The target is a DUF4157 domain-containing protein from Micrococcaceae.

Target sequence: MTLRLRPGGVRYLRLQHLRRRLRRAHHLRRRSLTAGQRARQAANLANGSTLLGLAVAGAARTRLQRGPRGLVLAAGYGWPLPVAGAFTLGNVVLSRCSAEALLDRPELLGHEEKHCSQYAWCLGLPFIPLYLLAAGWSVLRTGNPGTGNVFERRAGLLAGGYPVHGKRVWS

Starting minibinder: MSEKEKKLRALVTIVPTIKSFIKLLKKFYGGNYPEEMSDVIDYFEEIDEDYIIEEFGDLSEEEKEEVREVFEEYLEELEEYL

Predicted complex (target, then binder):
Amino acid sequence: MTLRLRPGGVRYLRLQHLRRRLRRAHHLRRRSLTAGQRARQAANLANGSTLLGLAVAGAARTRLQRGPRGLVLAAGYGWPLPVAGAFTLGNVVLSRCSAEALLDRPELLGHEEKHCSQYAWCLGLPFIPLYLLAAGWSVLRTGNPGTGNVFERRAGLLAGGYPVHGKRVWS
Amino acid sequence: MSEKEKKLRALVTIVPTIKSFIKLLKKFYGGNYPEEMSDVIDYFEEIDEDYIIEEFGDLSEEEKEEVREVFEEYLEELEEYL
Repeated sequence: MTLRLRPGGVRYLRLQHLRRRLRRAHHLRRRSLTAGQRARQAANLANGSTLLGLAVAGAARTRLQRGPRGLVLAAGYGWPLPVAGAFTLGNVVLSRCSAEALLDRPELLGHEEKHCSQYAWCLGLPFIPLYLLAAGWSVLRTGNPGTGNVFERRAGLLAGGYPVHGKRVWS
Repeated sequence: MSEKEKKLRALVTIVPTIKSFIKLLKKFYGGNYPEEMSDVIDYFEEIDEDYIIEEFGDLSEEEKEEVREVFEEYLEELEEYL
């Protein structure tokens, strides 16, 4: 009696591997975009914010890949600005780390996804000056650009790497 | 121009523009927006010249009045386009 080979053992193992791959592909298809996620994707394409994100990703020579929930991951962002580990332009999440490292941090990715939604609701690029004012107010009130910033608070301060308590009383 | 004066001039220019855009968003959506956007809208609607003056708490009374006048003038000009 040997456990090494059974009739059709090699074919059986290949079929099991193929079945796992097909189940993953089917599972990913079952996790296709919701109507809201499709609308957000379309809105950020139409308002130009995703196109800006793709342009920056291309100019910075990042590595693009499809992300979950309609996001585009642009990994290996090497420009000095913005001073952040990750940031969002429309549906494009640009990250200094690899796409794999970003996917292993679902709370951070979810935080950036909130900014994707904020781009859509703010009608695209106008989100940027709104964000900058909120960041400036946060710096004045709390000493950092996130803690008192409404956009960062709604995206999740801890998930974005911002302190919940500022050095100043938040008013 | 001092660093403080530059920041003050920027805020007095930017804030009325943003408040006018917030009015536009409310009009565009007709009030049909999620709670997150309501929080954003409320946040920016609560910013006014008094908040700017409080954040620059060492302004003279003349500087405070200049802030109010510039803010009101700019806001009135923008509202004529709405």

All structures and binding effects described here are computed predictions, not measurements.

## Variant 1: Glu36Leu

The starting design is our first reference, meaning the best design so far. Glu36Leu replaces an acid in its helix 2 that lies against target Arg154. Predicted affinity falls sharply, and no reliable complex emerges. Losing a negative charge beside the arginine may be the cause.

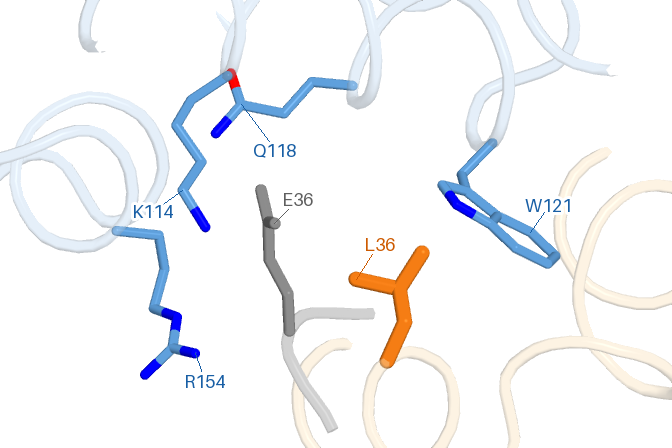
Glu36Leu overlaid on the reference pose near target Lys114, Trp121 and Arg154, with the old side chain gray, the new one orange and target residues blue. The close-ups each come from a single predicted structure, whose polar contacts are dashed; only those that persist from model to model count as bonds in the text.

## Variant 2: Phe44Leu

Binder Phe44, also in helix 2, sits against target Leu130, Leu133 and Phe151. Relative to the reference, leucine here gives a much poorer predicted binder, with no dependable placement. The smaller side chain probably cannot fill this hydrophobic patch as the ring does.

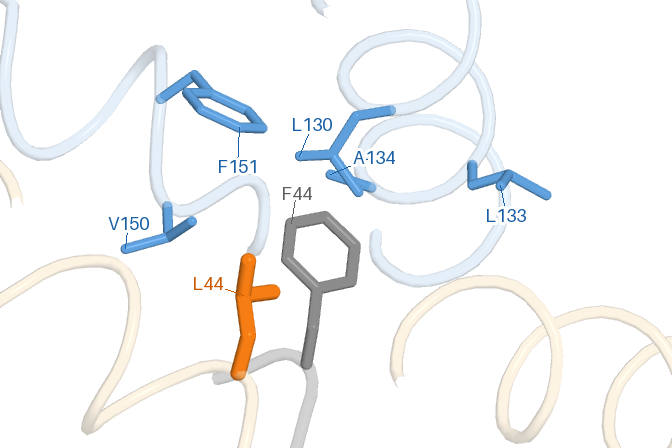
Phe44Leu with target Leu130, Leu133 and Phe151.

## Variant 3: Glu36Lys

Glu36Lys reverses the binder's charge next to target Arg154. According to the prediction, the variant is far worse at holding the target, and its docking is uncertain. Repulsion between lysine and arginine could contribute, though neutral leucine also fares badly.

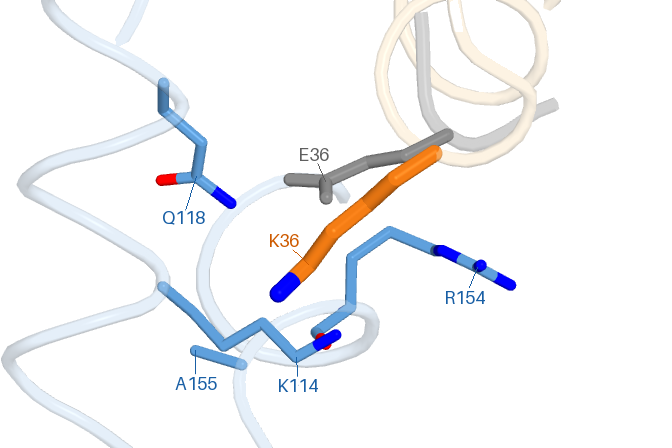
Glu36Lys overlaid on the reference pose near target Lys114 and Arg154.

## Variant 4: Met37Arg

In helix 2, binder Met37 rests on target Trp121 and Cys122. The effect of arginine is to reduce modelled binding greatly, leaving no trustworthy pose. This largely nonpolar spot presumably has little to offer a charged group.

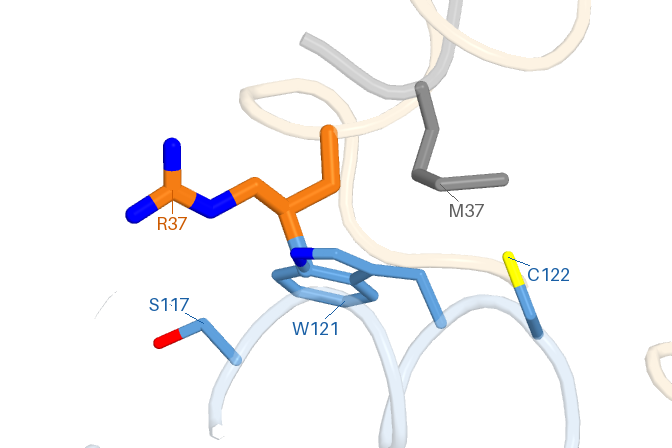
Met37Arg with target Trp121 and Cys122.

## Variant 5: Ile47Leu

Binder Ile47, in the loop after helix 2, touches target Trp137. With leucine, predicted affinity improves, and this variant becomes the reference. Leu47 keeps Trp137 and also reaches target Leu133, while binder Ile18 picks up target Pro129. Moving the branch farther from the backbone seems to let an equally large side chain fit better.

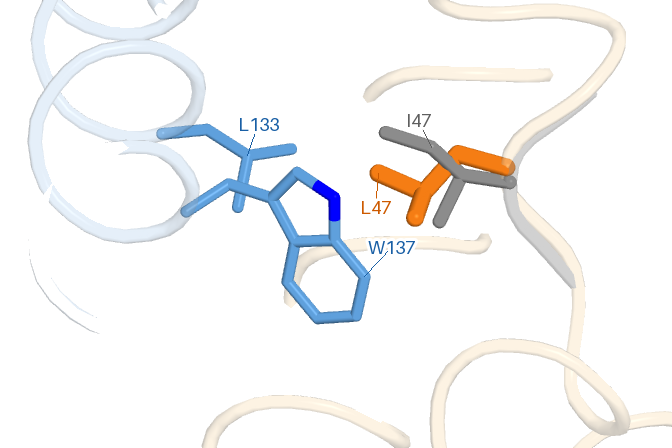
Ile47Leu with target Leu133 and Trp137.

## Variant 6: Glu36Leu

In the new reference, binder Glu36 forms salt bridges with target Lys114 and Arg154. Against this background, Glu36Leu is expected to make a far poorer binder, and again the complex cannot be placed reliably. Leucine cannot pair with either basic residue, which plausibly accounts for the loss.

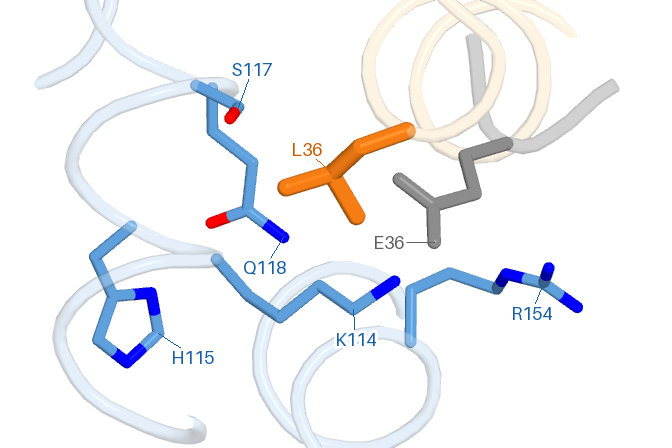
Glu36Leu overlaid on the reference pose near target Lys114 and Arg154.

## Variant 7: Leu11Ala

Binder Leu11, in helix 1, leans on target Trp137. The prediction has the alanine variant holding the target far better, so it becomes the reference, now carrying Ile47Leu + Leu11Ala.

Ala11 only grazes target Trp137 and Leu140, but its neighbours rearrange. Binder Ala10 meets Leu140, Ile14 meets Gly136, and Val15 trades Leu133 for Trp137. Binder Ile18 loses Pro129, and Tyr29 stops packing against Trp121. I suspect the short side chain lets this part of helix 1 settle closer to the target.

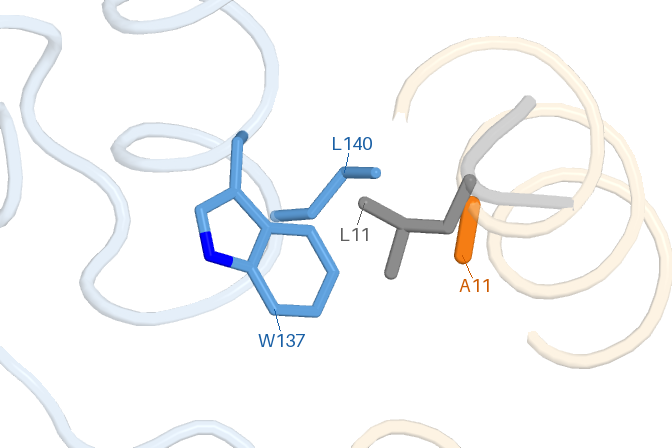
Leu11Ala with target Trp137 and Leu140, the old binder overlaid on the new pose.

## Variant 8: Tyr43Leu

In helix 2, binder Tyr43 hydrogen-bonds to target Trp137 and lies against Val150. Substituting leucine reduces computed binding. Leu43 retains Val150 but has no hydroxyl for the hydrogen bond, so hydrophobic contact alone appears insufficient here.

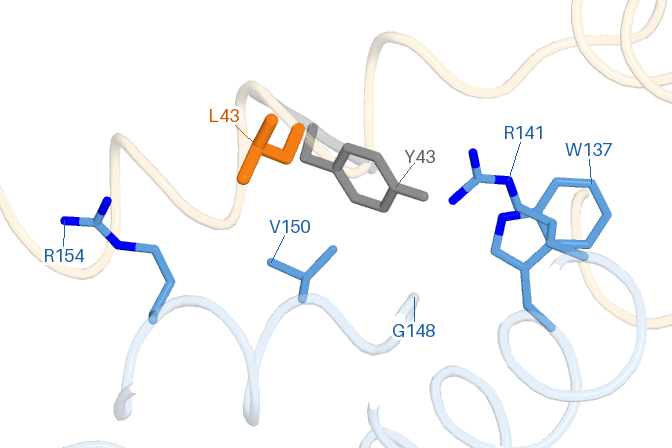
Tyr43Leu with target Trp137 and Val150.

## Variant 9: Leu25Val

Binder Leu25, in helix 1, covers target Cys122 and Leu123. With valine, predicted affinity drops steeply. Val25 loses both and only brushes target Trp121. Binder Tyr29 and Met37 gain contact with Trp121 and Cys122 respectively, while Phe44 loses target Ala134. Valine is probably too short to span the gap.

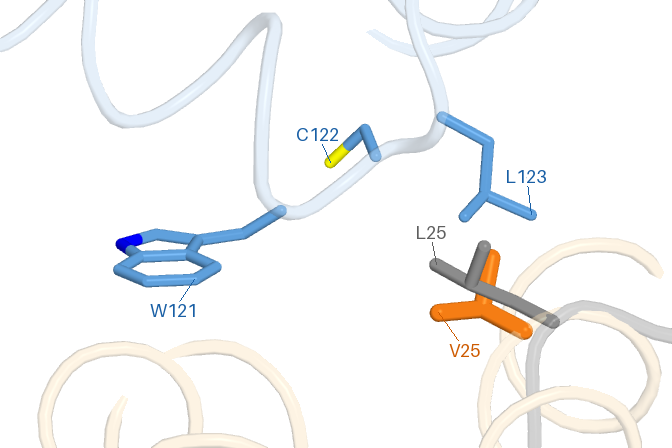
Leu25Val with target Trp121, Cys122 and Leu123.

## Variant 10: Tyr51Phe

Tyr51Phe removes the hydroxyl from a ring in binder helix 3 that rests on target Trp137. The result is a predicted binder about equivalent to the reference, and the mutation is not kept. Phe51 preserves that contact and adds target Arg141, suggesting the hydroxyl is dispensable.

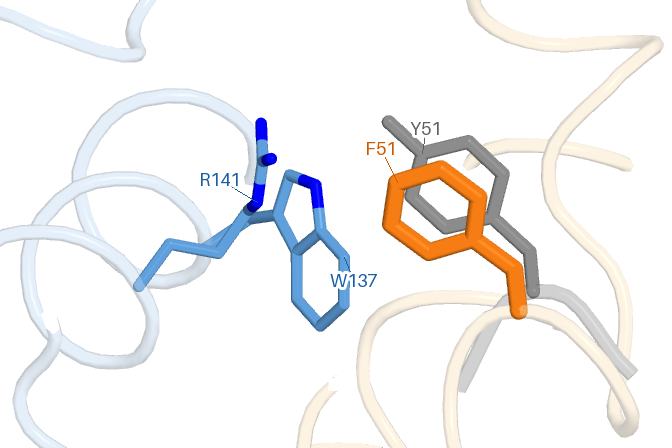
Tyr51Phe with target Trp137 and Arg141.

## Variant 11: Ala11Val

Ala11Val enlarges the binder side chain that skims target Trp137 and Leu140. By the prediction, this variant is much worse at holding the target. Val11 presses against Trp137, and farther along the helix binder Phe21 shifts from target Pro126 to Leu133. The extra bulk may push helix 1 out of its preferred position.

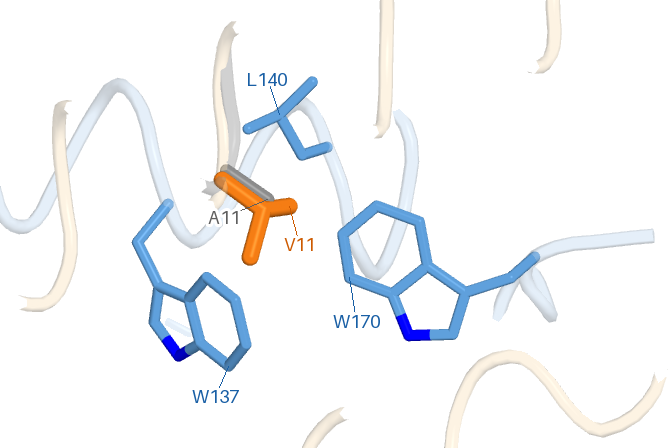
Ala11Val with target Trp137 and Leu140.

## Variant 12: Thr17Met

Binder Thr17, in helix 1, touches target Leu133. Methionine does essentially nothing to modelled binding, and the reference stands. Met17 touches the same leucine, while target Trp137 gains binder Ile14 and loses Ile52. The longer side chain apparently finds nothing more to grip.

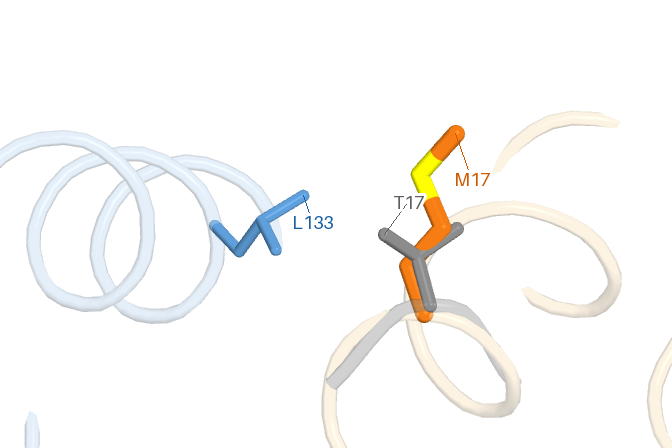
Thr17Met with target Leu133.

## Variant 13: Glu36Asn

In the current reference, binder Glu36 lies against target Trp121, without the earlier salt bridges. With asparagine, expected affinity declines severely, and no credible pose is found. The Trp121 contact does not readily explain this. Since leucine, lysine and asparagine all remove the negative charge, I infer that an acid matters near this basic patch.

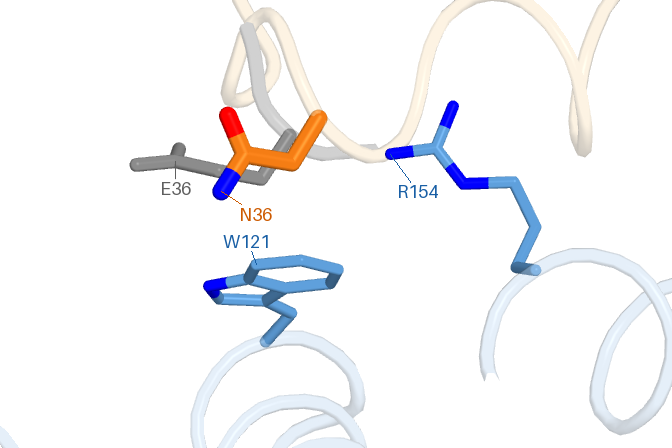
Glu36Asn with target Trp121 and Arg154.

## Variant 14: Tyr51Lys

Tyr51Lys swaps the binder's ring on target Trp137 for a flexible, charged chain. The variant is predicted to bind about as well as the reference and is not carried forward. Lys51 scarcely reaches Trp137, but binder Glu55 now contacts it. That may compensate, or position 51 may simply contribute little.

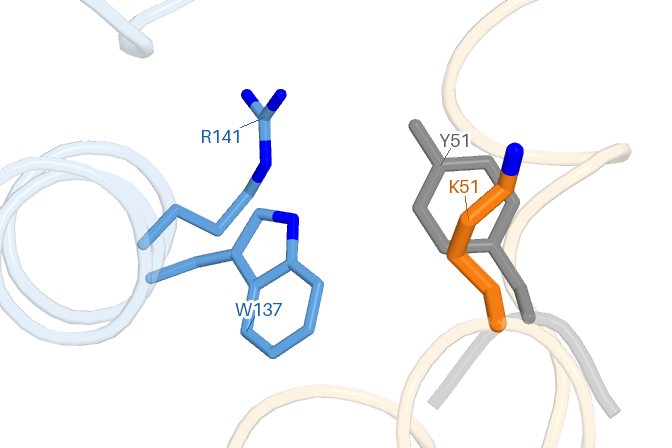
Tyr51Lys with target Trp137 and Arg141.

## Variant 15: Ile14Phe

Binder Ile14, in helix 1, sits over target Leu133 and Gly136. Phenylalanine, according to the prediction, makes the binder far worse at holding the target. Yet Phe14 keeps both contacts and adds Leu140. Binder Lys7 also reaches target Val169, Tyr29 packs against Trp121, and Tyr51 hydrogen-bonds to Arg141. These gains do not explain the loss, though the ring may be too bulky for a close approach at the glycine.

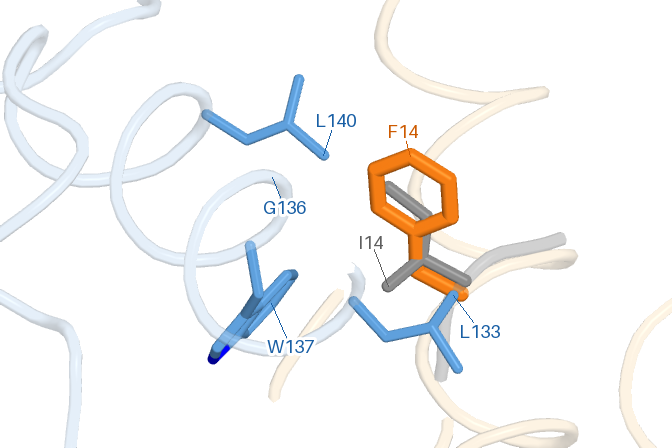
Ile14Phe with target Leu133, Gly136 and Leu140.

## Variant 16: Ile14Val

Ile14Val trims one carbon from the binder side chain over target Leu133 and Gly136. This lowers computed binding. Val14 keeps Leu133 but no longer reaches Gly136, and binder Phe44 loses target Ala134. Taken with phenylalanine, this suggests a site closely matched to isoleucine's size.

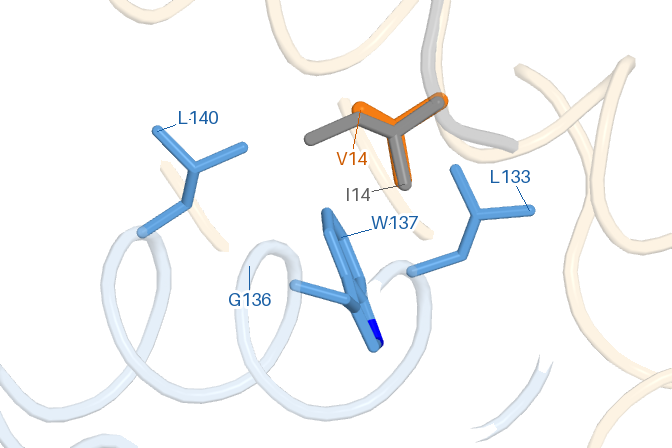
Ile14Val with target Leu133 and Gly136.

## Variant 17: Ala11Trp

Ala11Trp puts the largest side chain where the binder's alanine lightly meets target Trp137 and Leu140. Predicted affinity worsens, though less than with valine. Trp11 contacts both residues and Arg141, binder Ile14 gains Trp137, and Tyr51 hydrogen-bonds to Arg141. However, binder Lys7 loses target Leu140, Phe44 loses Ala134, and Phe21 again moves from Pro126 to Leu133. Bulk seems to displace the helix, with tryptophan's broad contacts perhaps repaying part of the cost.

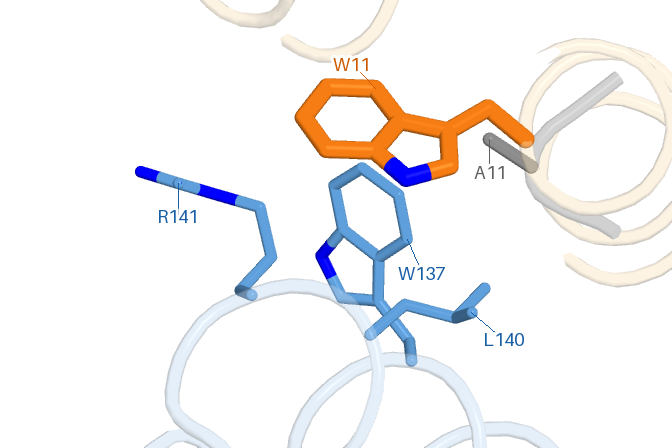
Ala11Trp with target Trp137, Leu140 and Arg141.

## What the target wants

The best design overall is Ile47Leu + Leu11Ala, with a confidently modelled interface and much stronger predicted binding than the start.

Final sequence: MSEKEKKLRAAVTIVPTIKSFIKLLKKFYGGNYPEEMSDVIDYFEELDEDYIIEEFGDLSEEEKEEVREVFEEYLEELEEYL

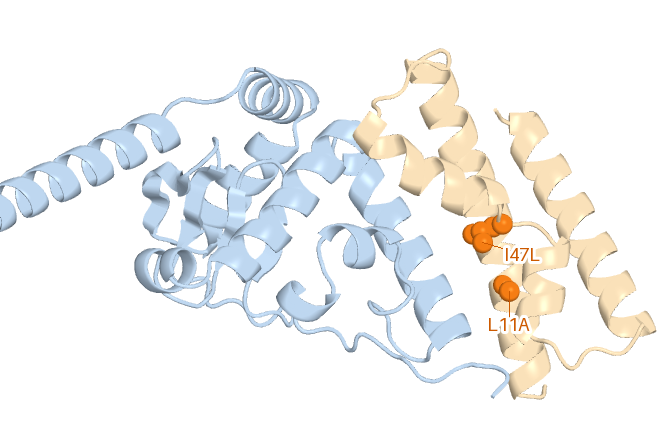
The final complex, with the target pale blue, the binder pale orange, and binder Ala11 and Leu47 as orange spheres.

The predictions favor well-fitted hydrophobic side chains along the target's helical surface from Trp121 to Leu140. Binder helix 1 does best with alanine at 11 beside target Trp137, isoleucine at 14 over Leu133 and Gly136, and leucine at 25 reaching Cys122 and Leu123. Farther along the binder, they favor methionine at 37 against target Trp121, phenylalanine at 44 against Ala134, Val150 and Phe151, and leucine at 47 against Trp137.

Among polar groups, they favor binder Glu36 and the hydrogen bond from binder Tyr43 to target Trp137. Binder Asp39 and Glu55 also form salt bridges with target Arg154 and Arg141 respectively, but were never varied. Binder positions 17 and 51 tolerate the changes tried.

The predictions argue against adding bulk at binder positions 11 or 14, shrinking 14, 25, 43 or 44, putting arginine at 37, or removing the acid at 36. Additional contacts alone do not ensure better predicted binding to this target.